# Designing a minibinder against a DUF1090 protein

Our target was a DUF1090 domain-containing protein from Stutzerimonas kirkiae.

Target sequence: MISLPRSLLLSPILLLCTAIQAAPQSCADKERAILGQLEEARAHGNEGRTHGLEKALRAVREHCTEEGLRQERQADYEAAQAEVQERQADLREAQQGGDPGKIEKRTRKLEEAVRELEALERQ

Starting binder: RRRRRRRIILRKARRAARRAVDSGEMDNAEELVRGAREFLLDILDDMGDDDDDADVVEDAAEEIMRMFADFFRRNLAQ

Backbone model:
């Protein structure tokens, strides 16, 4: 009989960890992020980054729409769903072939795809 | 399977290129090449153990470079 320590059932890894950063949810949030980066680039005299960020800011102000952001998120979500299905098929093929190394790698790739899909579902 | 892998690669590349442009990280040609090279190395890790898909990776690499260049060019045209 194998007993699990109670401390392993508590994930002290602040899964609230900022390692999973949400994409900007609105055009205002996207503009704000660009403006913050632009201020930093200007303060450091980084002219190349400043130029790129000024273009990104202009593009957001001229073309960003809430509907466009929703469509992008939907497209990303659909692509992640398709990848999970494709990784599942790859894993099934490795299981039929019986190669343990391929099975392990394709299981890991499937798990990565599932994590990405779950992250997109939280947006 | 070869077509599945190509579709996965191209979708990831388009998303990576879009994020790089949106963050201002592709400021010049050297950063463009470095970013695309790093992405290609990650893809080769994904593909190199499983098969003889070198042609798929090579074809995808060309389209990936075009995607990065196209997004970069849009920032320069303004």
């Amino acid at each position: 009989m194998i007993s699990l320590p109670r401390s392993l059932l508590l994930s002290p890894i602040l899964l609230l960890c900022t390692a999973i950063q949400a994409a900007p949810q609105s055009c205002a949030d996207k503009e704000r992020a660009i403006l913050g980066q632009l201020e930093e680039a200007r303060a450091h005299g980084n002219e190349g980054r400043t130029h790129g960020l000024e273009k990104a800011l202009r593009a957001v102000r001229e073309h960003c729409t809430e509907e466009g952001l929703r469509q992008e998120r939907q497209a990303d979500y659909e692509a992640a769903q398709a990848e999970v299905q494709e990784r599942q098929a790859d894993l099934r093929e490795a299981q039929q072939g019986g190669d343990p190394g391929k099975i392990e790698k394709r299981t890991r790739k499937l798990e990565e795809a599932v994590r990405e899909l779950e992250a997109l579902e939280r947006q | 399977r070869r077509r599945r892998r190509r579709r996965i690669i191209l979708r990831k590349a388009r998303r990576a290129a879009r994020r790089a442009v949106d963050s201002g990280e592709m400021d010049n040609a050297e950063e463009l090449v470095r970013g695309a090279r790093e992405f290609l190395l990650d893809i080769l890790d994904d593909m190199g153990d499983d098969d003889d898909d070198a042609d798929v990776v090579e074809d995808a690499a060309e389209e990936i470079m075009r995607m990065f260049a196209d997004f970069f060019r849009r920032n320069l045209a303004q």

Every structure and binding outcome here came from computation, and none was measured.

## Gly24Ala

We begin with the binder's loop residue Gly24, which brushed the target's Arg49, Gly52 and Leu53. With alanine there, the candidate was predicted to bind worse and was dropped. Ala24 held no lasting contact, and the binder shifted. Perhaps so close an approach left no room for a methyl group.

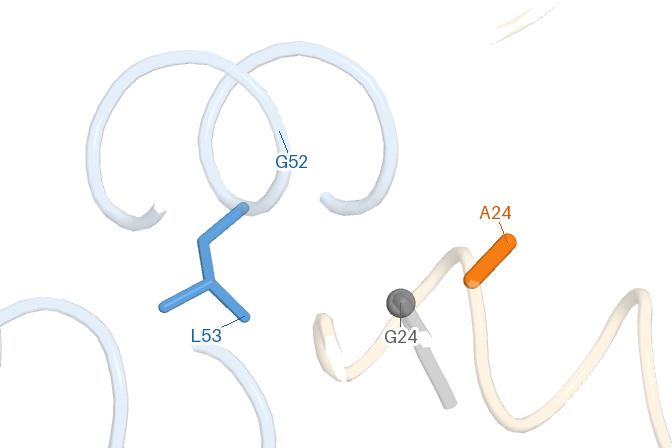
Gly24Ala beside target Gly52 and Leu53, with old side chains gray, new ones orange and target residues blue. These views use one predicted model apiece and draw its polar contacts as dashes; the description keeps to bonds found in a majority of the models.

## Leu76Val and Gln78Pro

Near the binder's tail, Leu76 grazed target Lys55, and Gln78 grazed target Arg58. Replacing both left predicted binding about the same, so the working design stood. Val76 settled against Lys55 while Pro78 lost touch, possibly an even trade.

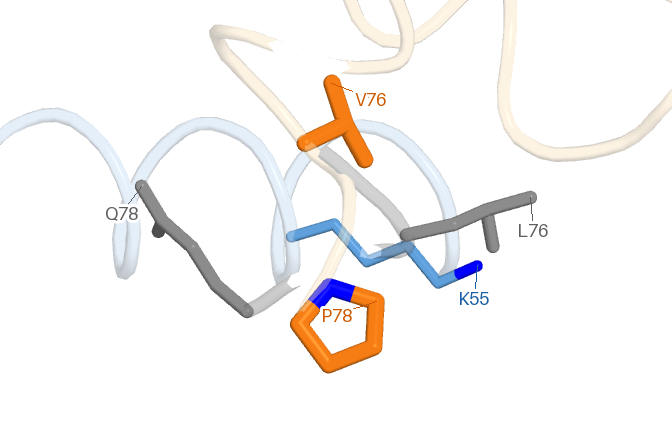
Leu76Val and Gln78Pro with target Lys55, the old binder overlaid on the new pose.

## Arg4Met

In the binder's first helix, Arg4 lay against target Glu86 and Ala89 and formed salt bridges with Asp90 and Glu93. Methionine made little difference to the modelled interaction and was not kept. It only skimmed target Ala82 and Glu86, but the binder shifted and its Arg5 paired with Glu86, which may have compensated.

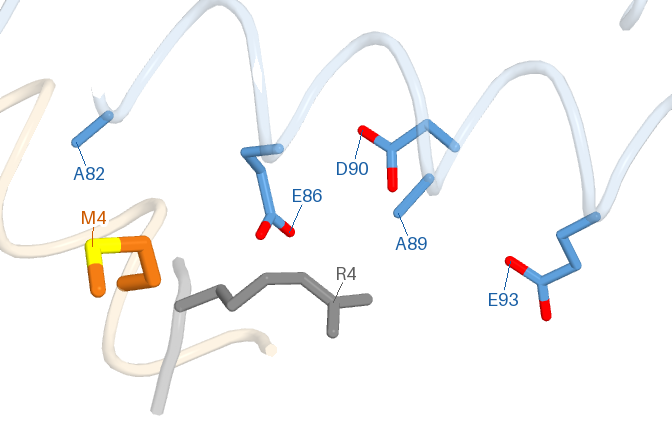
Arg4Met among target Ala82, Glu86, Ala89, Asp90 and Glu93.

## Arg19Gln

Further along that helix, Arg19 had no regular partner on the target. This replacement was expected to enhance affinity, and it entered the working design. The binder shifted, with Gln19 resting against target Ala19. A shorter, neutral side chain plausibly suited that nonpolar stretch better.

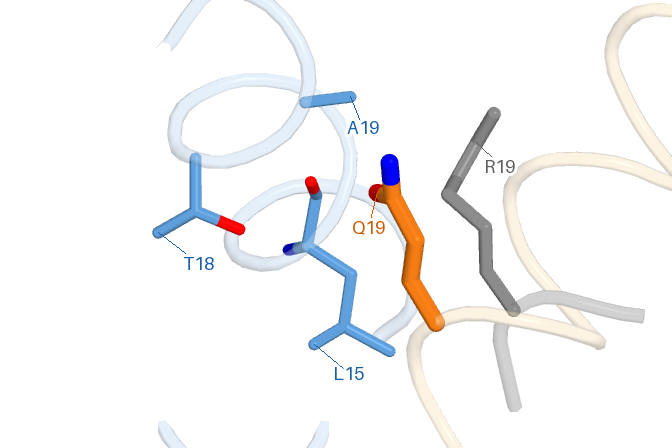
Arg19Gln near target Leu15, Thr18 and Ala19.

## Leu32Met and Asn75Leu

Leu32, in the binder's second helix, made no sustained target contact; Asn75, in the third, lightly touched target Lys55 and Ala59. The modelled interaction got stronger, and both replacements were carried forward. Met32 stayed off the target, while Leu75 nestled against Lys55, which also gained a salt bridge with binder Asp27. Leucine can cover a lysine's hydrocarbon stem, though neither replacement was tried alone.

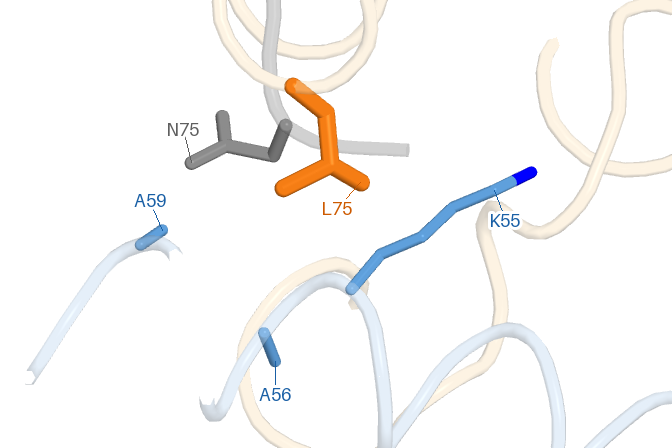
Asn75Leu beside target Lys55, Ala56 and Ala59.

## Arg5Asp and Val21Ile

Now consider the binder's first helix again. Arg5 bridged target Glu86 and Asp90, near the like-charged Arg87, and Val21 just reached target Ala56. The candidate was predicted to bind far worse and was discarded. No reliable pose emerged. Aspartate facing acidic residues would invite repulsion, although the bulkier isoleucine could have contributed.

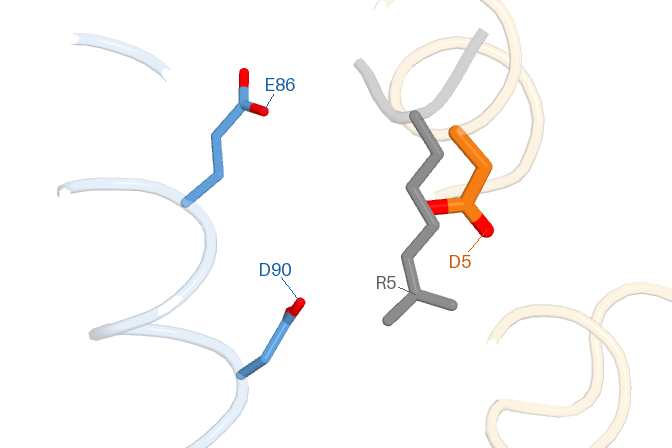
Arg5Asp with target Glu86 and Asp90.

## Arg15Ser and Gln78Glu

Mid-helix, binder Arg15 paired with target Asp76 and Glu116, while the terminal Gln78 now leaned on target Ala59 and His63. Together these replacements were expected to reduce affinity sharply, and neither was retained. The binder could not be placed with confidence. Serine could not preserve those salt bridges, and glutamate may have sat poorly near target Glu62.

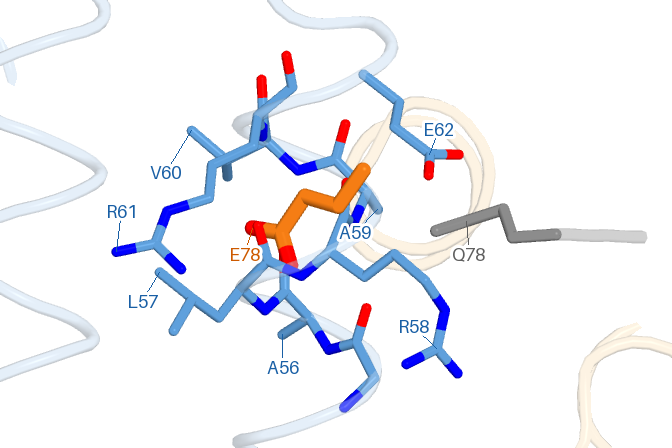
Gln78Glu overlaid on the earlier pose, beside target Lys55 through Glu62.

## Arg15Tyr and Asp27Glu

Here binder Arg15, the partner of target Asp76 and Glu116, changed along with loop residue Asp27. That aspartate touched target His51 and held Lys55 through a salt bridge and a backbone hydrogen bond. The modelled interaction became much weaker, leaving the working design unchanged. With no trustworthy pose, we can only suspect the lost positive charge at position 15, shared with the previous candidate.

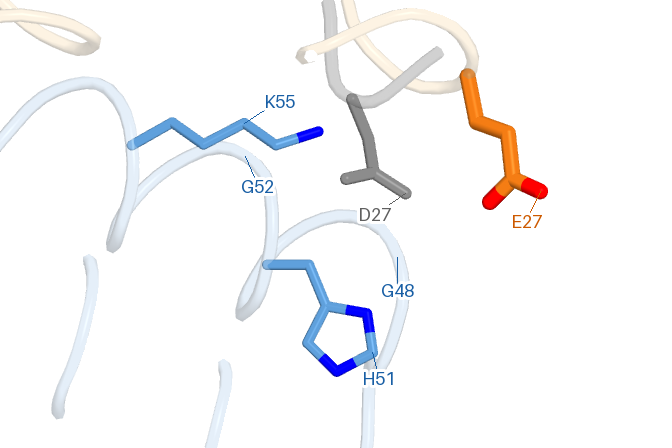
Asp27Glu overlaid on the earlier pose, with target Gly48, His51, Gly52 and Lys55.

## Arg4Asn and Arg5Asp

These neighboring binder arginines both paired with target Glu86, and Arg5 also reached Asp90. This candidate was predicted to bind far worse and was set aside. Its placement was uncertain, but the chemistry suggests a reason: the acidic patch lost positive partners and faced a new negative charge.

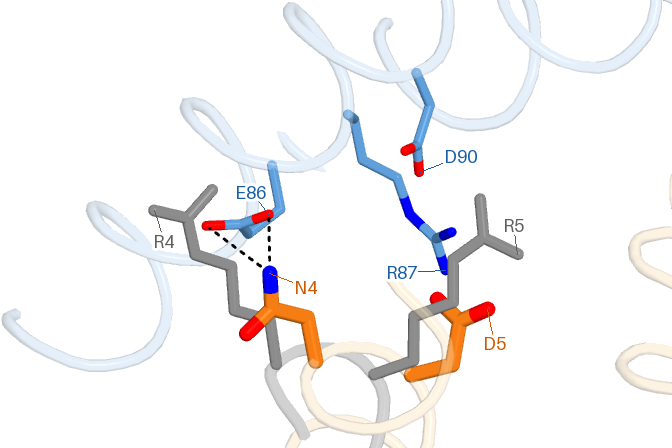
Arg4Asn and Arg5Asp near target Glu86, Arg87 and Asp90.

## Arg1His and Asp50Gln

Both positions lay in binder loops. Arg1 formed a salt bridge with target Glu93, and Asp50 with target Arg106. Expected affinity fell steeply, so both original residues stayed. In a different pose, His1 merely brushed target Asp90 and Glu93, and Gln50 had no stable partner. Losing charge pairing probably mattered, though we cannot divide the blame.

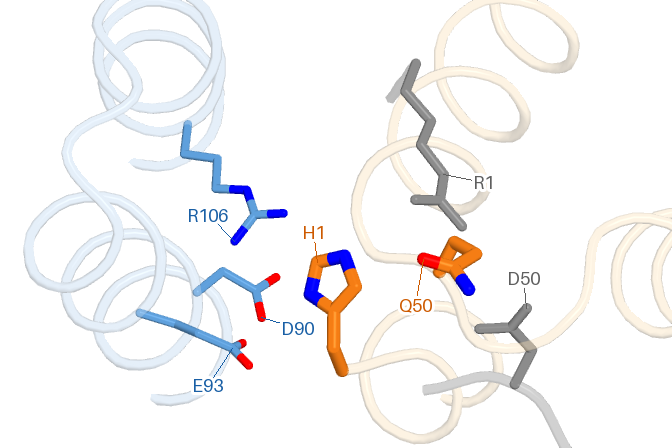
Arg1His and Asp50Gln with target Asp90, Glu93 and Arg106, the old binder overlaid on the new pose.

## Phe72Tyr and Gln78Ala

Phe72, in the binder's third helix, had no persistent target contact, and Gln78 rested on target Ala59 and His63. The candidate was predicted to bind better and became the working design. Tyr72 remained clear of the target, and Ala78 kept only the Ala59 contact. These contacts did not explain the gain.

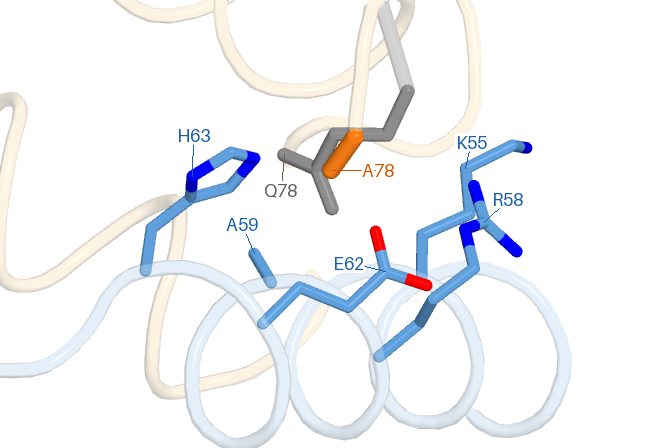
Gln78Ala near target Lys55, Arg58, Ala59, Glu62 and His63.

## Asp42Ala

Asp42, in the binder's second helix, lacked a consistent target partner. With alanine, the modelled interaction was essentially unchanged, and the replacement was not adopted. Ala42 only grazed target Leu16, presumably too little contact to matter.

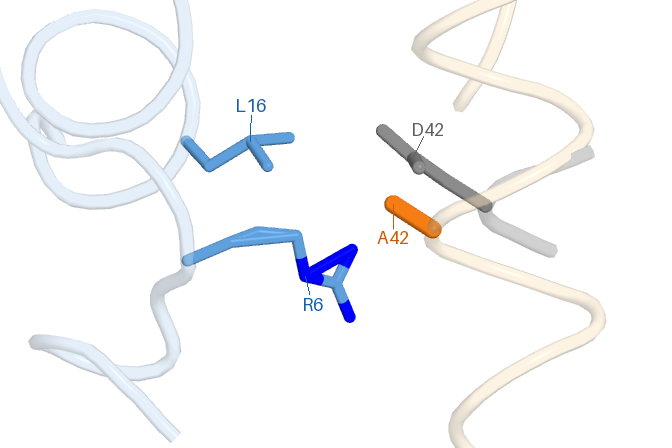
Asp42Ala near target Arg6 and Leu16.

## Gln19Arg and Asp49Glu

Binder Gln19 by now just touched target Ile20, while loop residue Asp49 held no lasting contact. Restoring arginine and lengthening the acid was expected to reduce affinity greatly, and we kept neither. No dependable pose was found. The result agreed with the earlier preference for glutamine at position 19, although Glu49 may have shared responsibility.

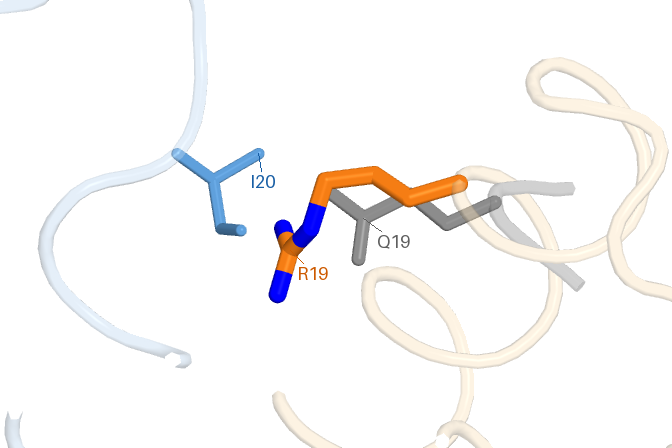
Gln19Arg beside target Ile20.

## Ile8Arg

Among the charges of the binder's first helix, Ile8 fitted against target Ala82, Glu83 and Glu86. Arginine was predicted to bind worse, so isoleucine stayed. Notice that Arg8 did form salt bridges with target Glu86 and Asp90. But it approached the positive Arg87, and binder Arg1 and Arg4 lost their bridges to those same acids, suggesting competition for partners.

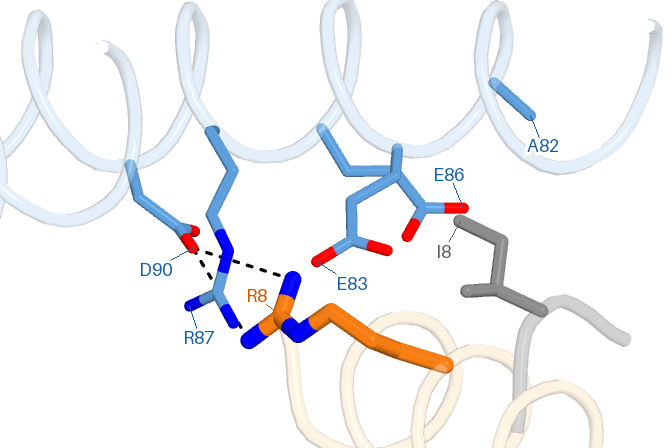
Ile8Arg among target Ala82, Glu83, Glu86, Arg87 and Asp90.

## Asp27Gly and Asn28Thr

Binder Asp27 touched target Gly48 and held Lys55 by a salt bridge and a backbone hydrogen bond; its loop neighbor Asn28 had no regular contact. Expected affinity hardly moved, and the working design remained. Gly27 kept the hydrogen bond and Thr28 found no partner, so the salt bridge appeared dispensable here.

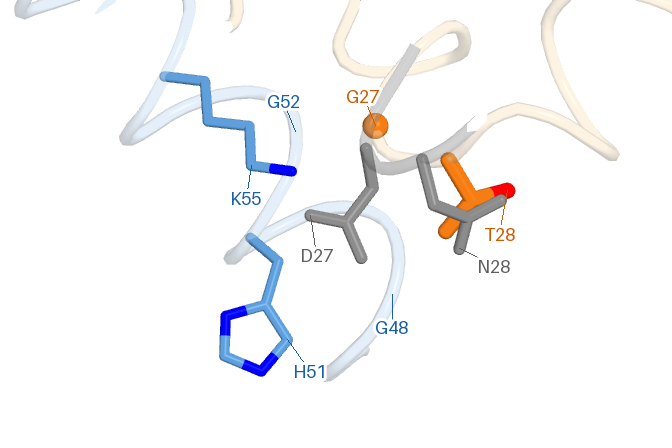
Asp27Gly and Asn28Thr near target Gly48, His51, Gly52 and Lys55.

## Arg1Lys and Lys12Tyr

At the binder's tip, Arg1 bridged target Asp90 and Glu93. In the first helix, Lys12 paired with target Glu83, close to Arg87. The modelled interaction got far weaker, and the candidate was rejected. No convincing pose remained. Tyrosine gave up a charge pair, and lysine may have spanned the acids less well than arginine.

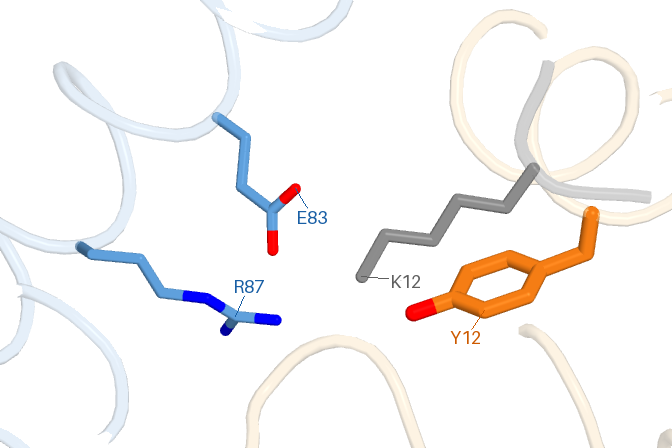
Lys12Tyr overlaid on the earlier pose, with target Glu83 and Arg87.

## What this target wanted

The best design carried Arg19Gln, Leu32Met, Phe72Tyr, Asn75Leu and Gln78Ala. It had a confidently modelled interface and was predicted to bind far better than the starting binder.

Final binder: RRRRRRRIILRKARRAARQAVDSGEMDNAEEMVRGAREFLLDILDDMGDDDDDADVVEDAAEEIMRMFADFYRRLLAA

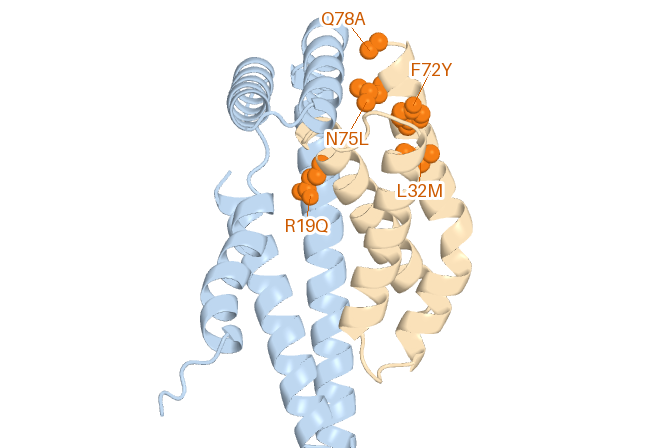
The final complex, target pale blue and binder pale orange, with side chains that differ from the start as orange spheres.

So what did the predictions favor? Chiefly, they favored positive binder side chains along the target's acidic surface: Arg1, Arg4 and Arg5 facing Glu86, Asp90 and Glu93, Lys12 facing Glu83, Arg15 facing Glu116, and Arg18 facing Glu72 and Asp76. Of these, Arg4 alone was shown to tolerate a neutral replacement. The evidence for positions 1, 5, 12 and 15 came from paired replacements, and Arg18 went untested.

Elsewhere in the binder, the predictions favored nonpolar isoleucine at position 8, neutral glutamine at 19 and glycine at 24. Leu75 against target Lys55 and a small Ala78 against target Ala59 belonged to favorable pairs, without individual proof. They argued against acid at position 5, a bulkier residue at 24, and arginine at 8 or 19, even where that arginine made new salt bridges.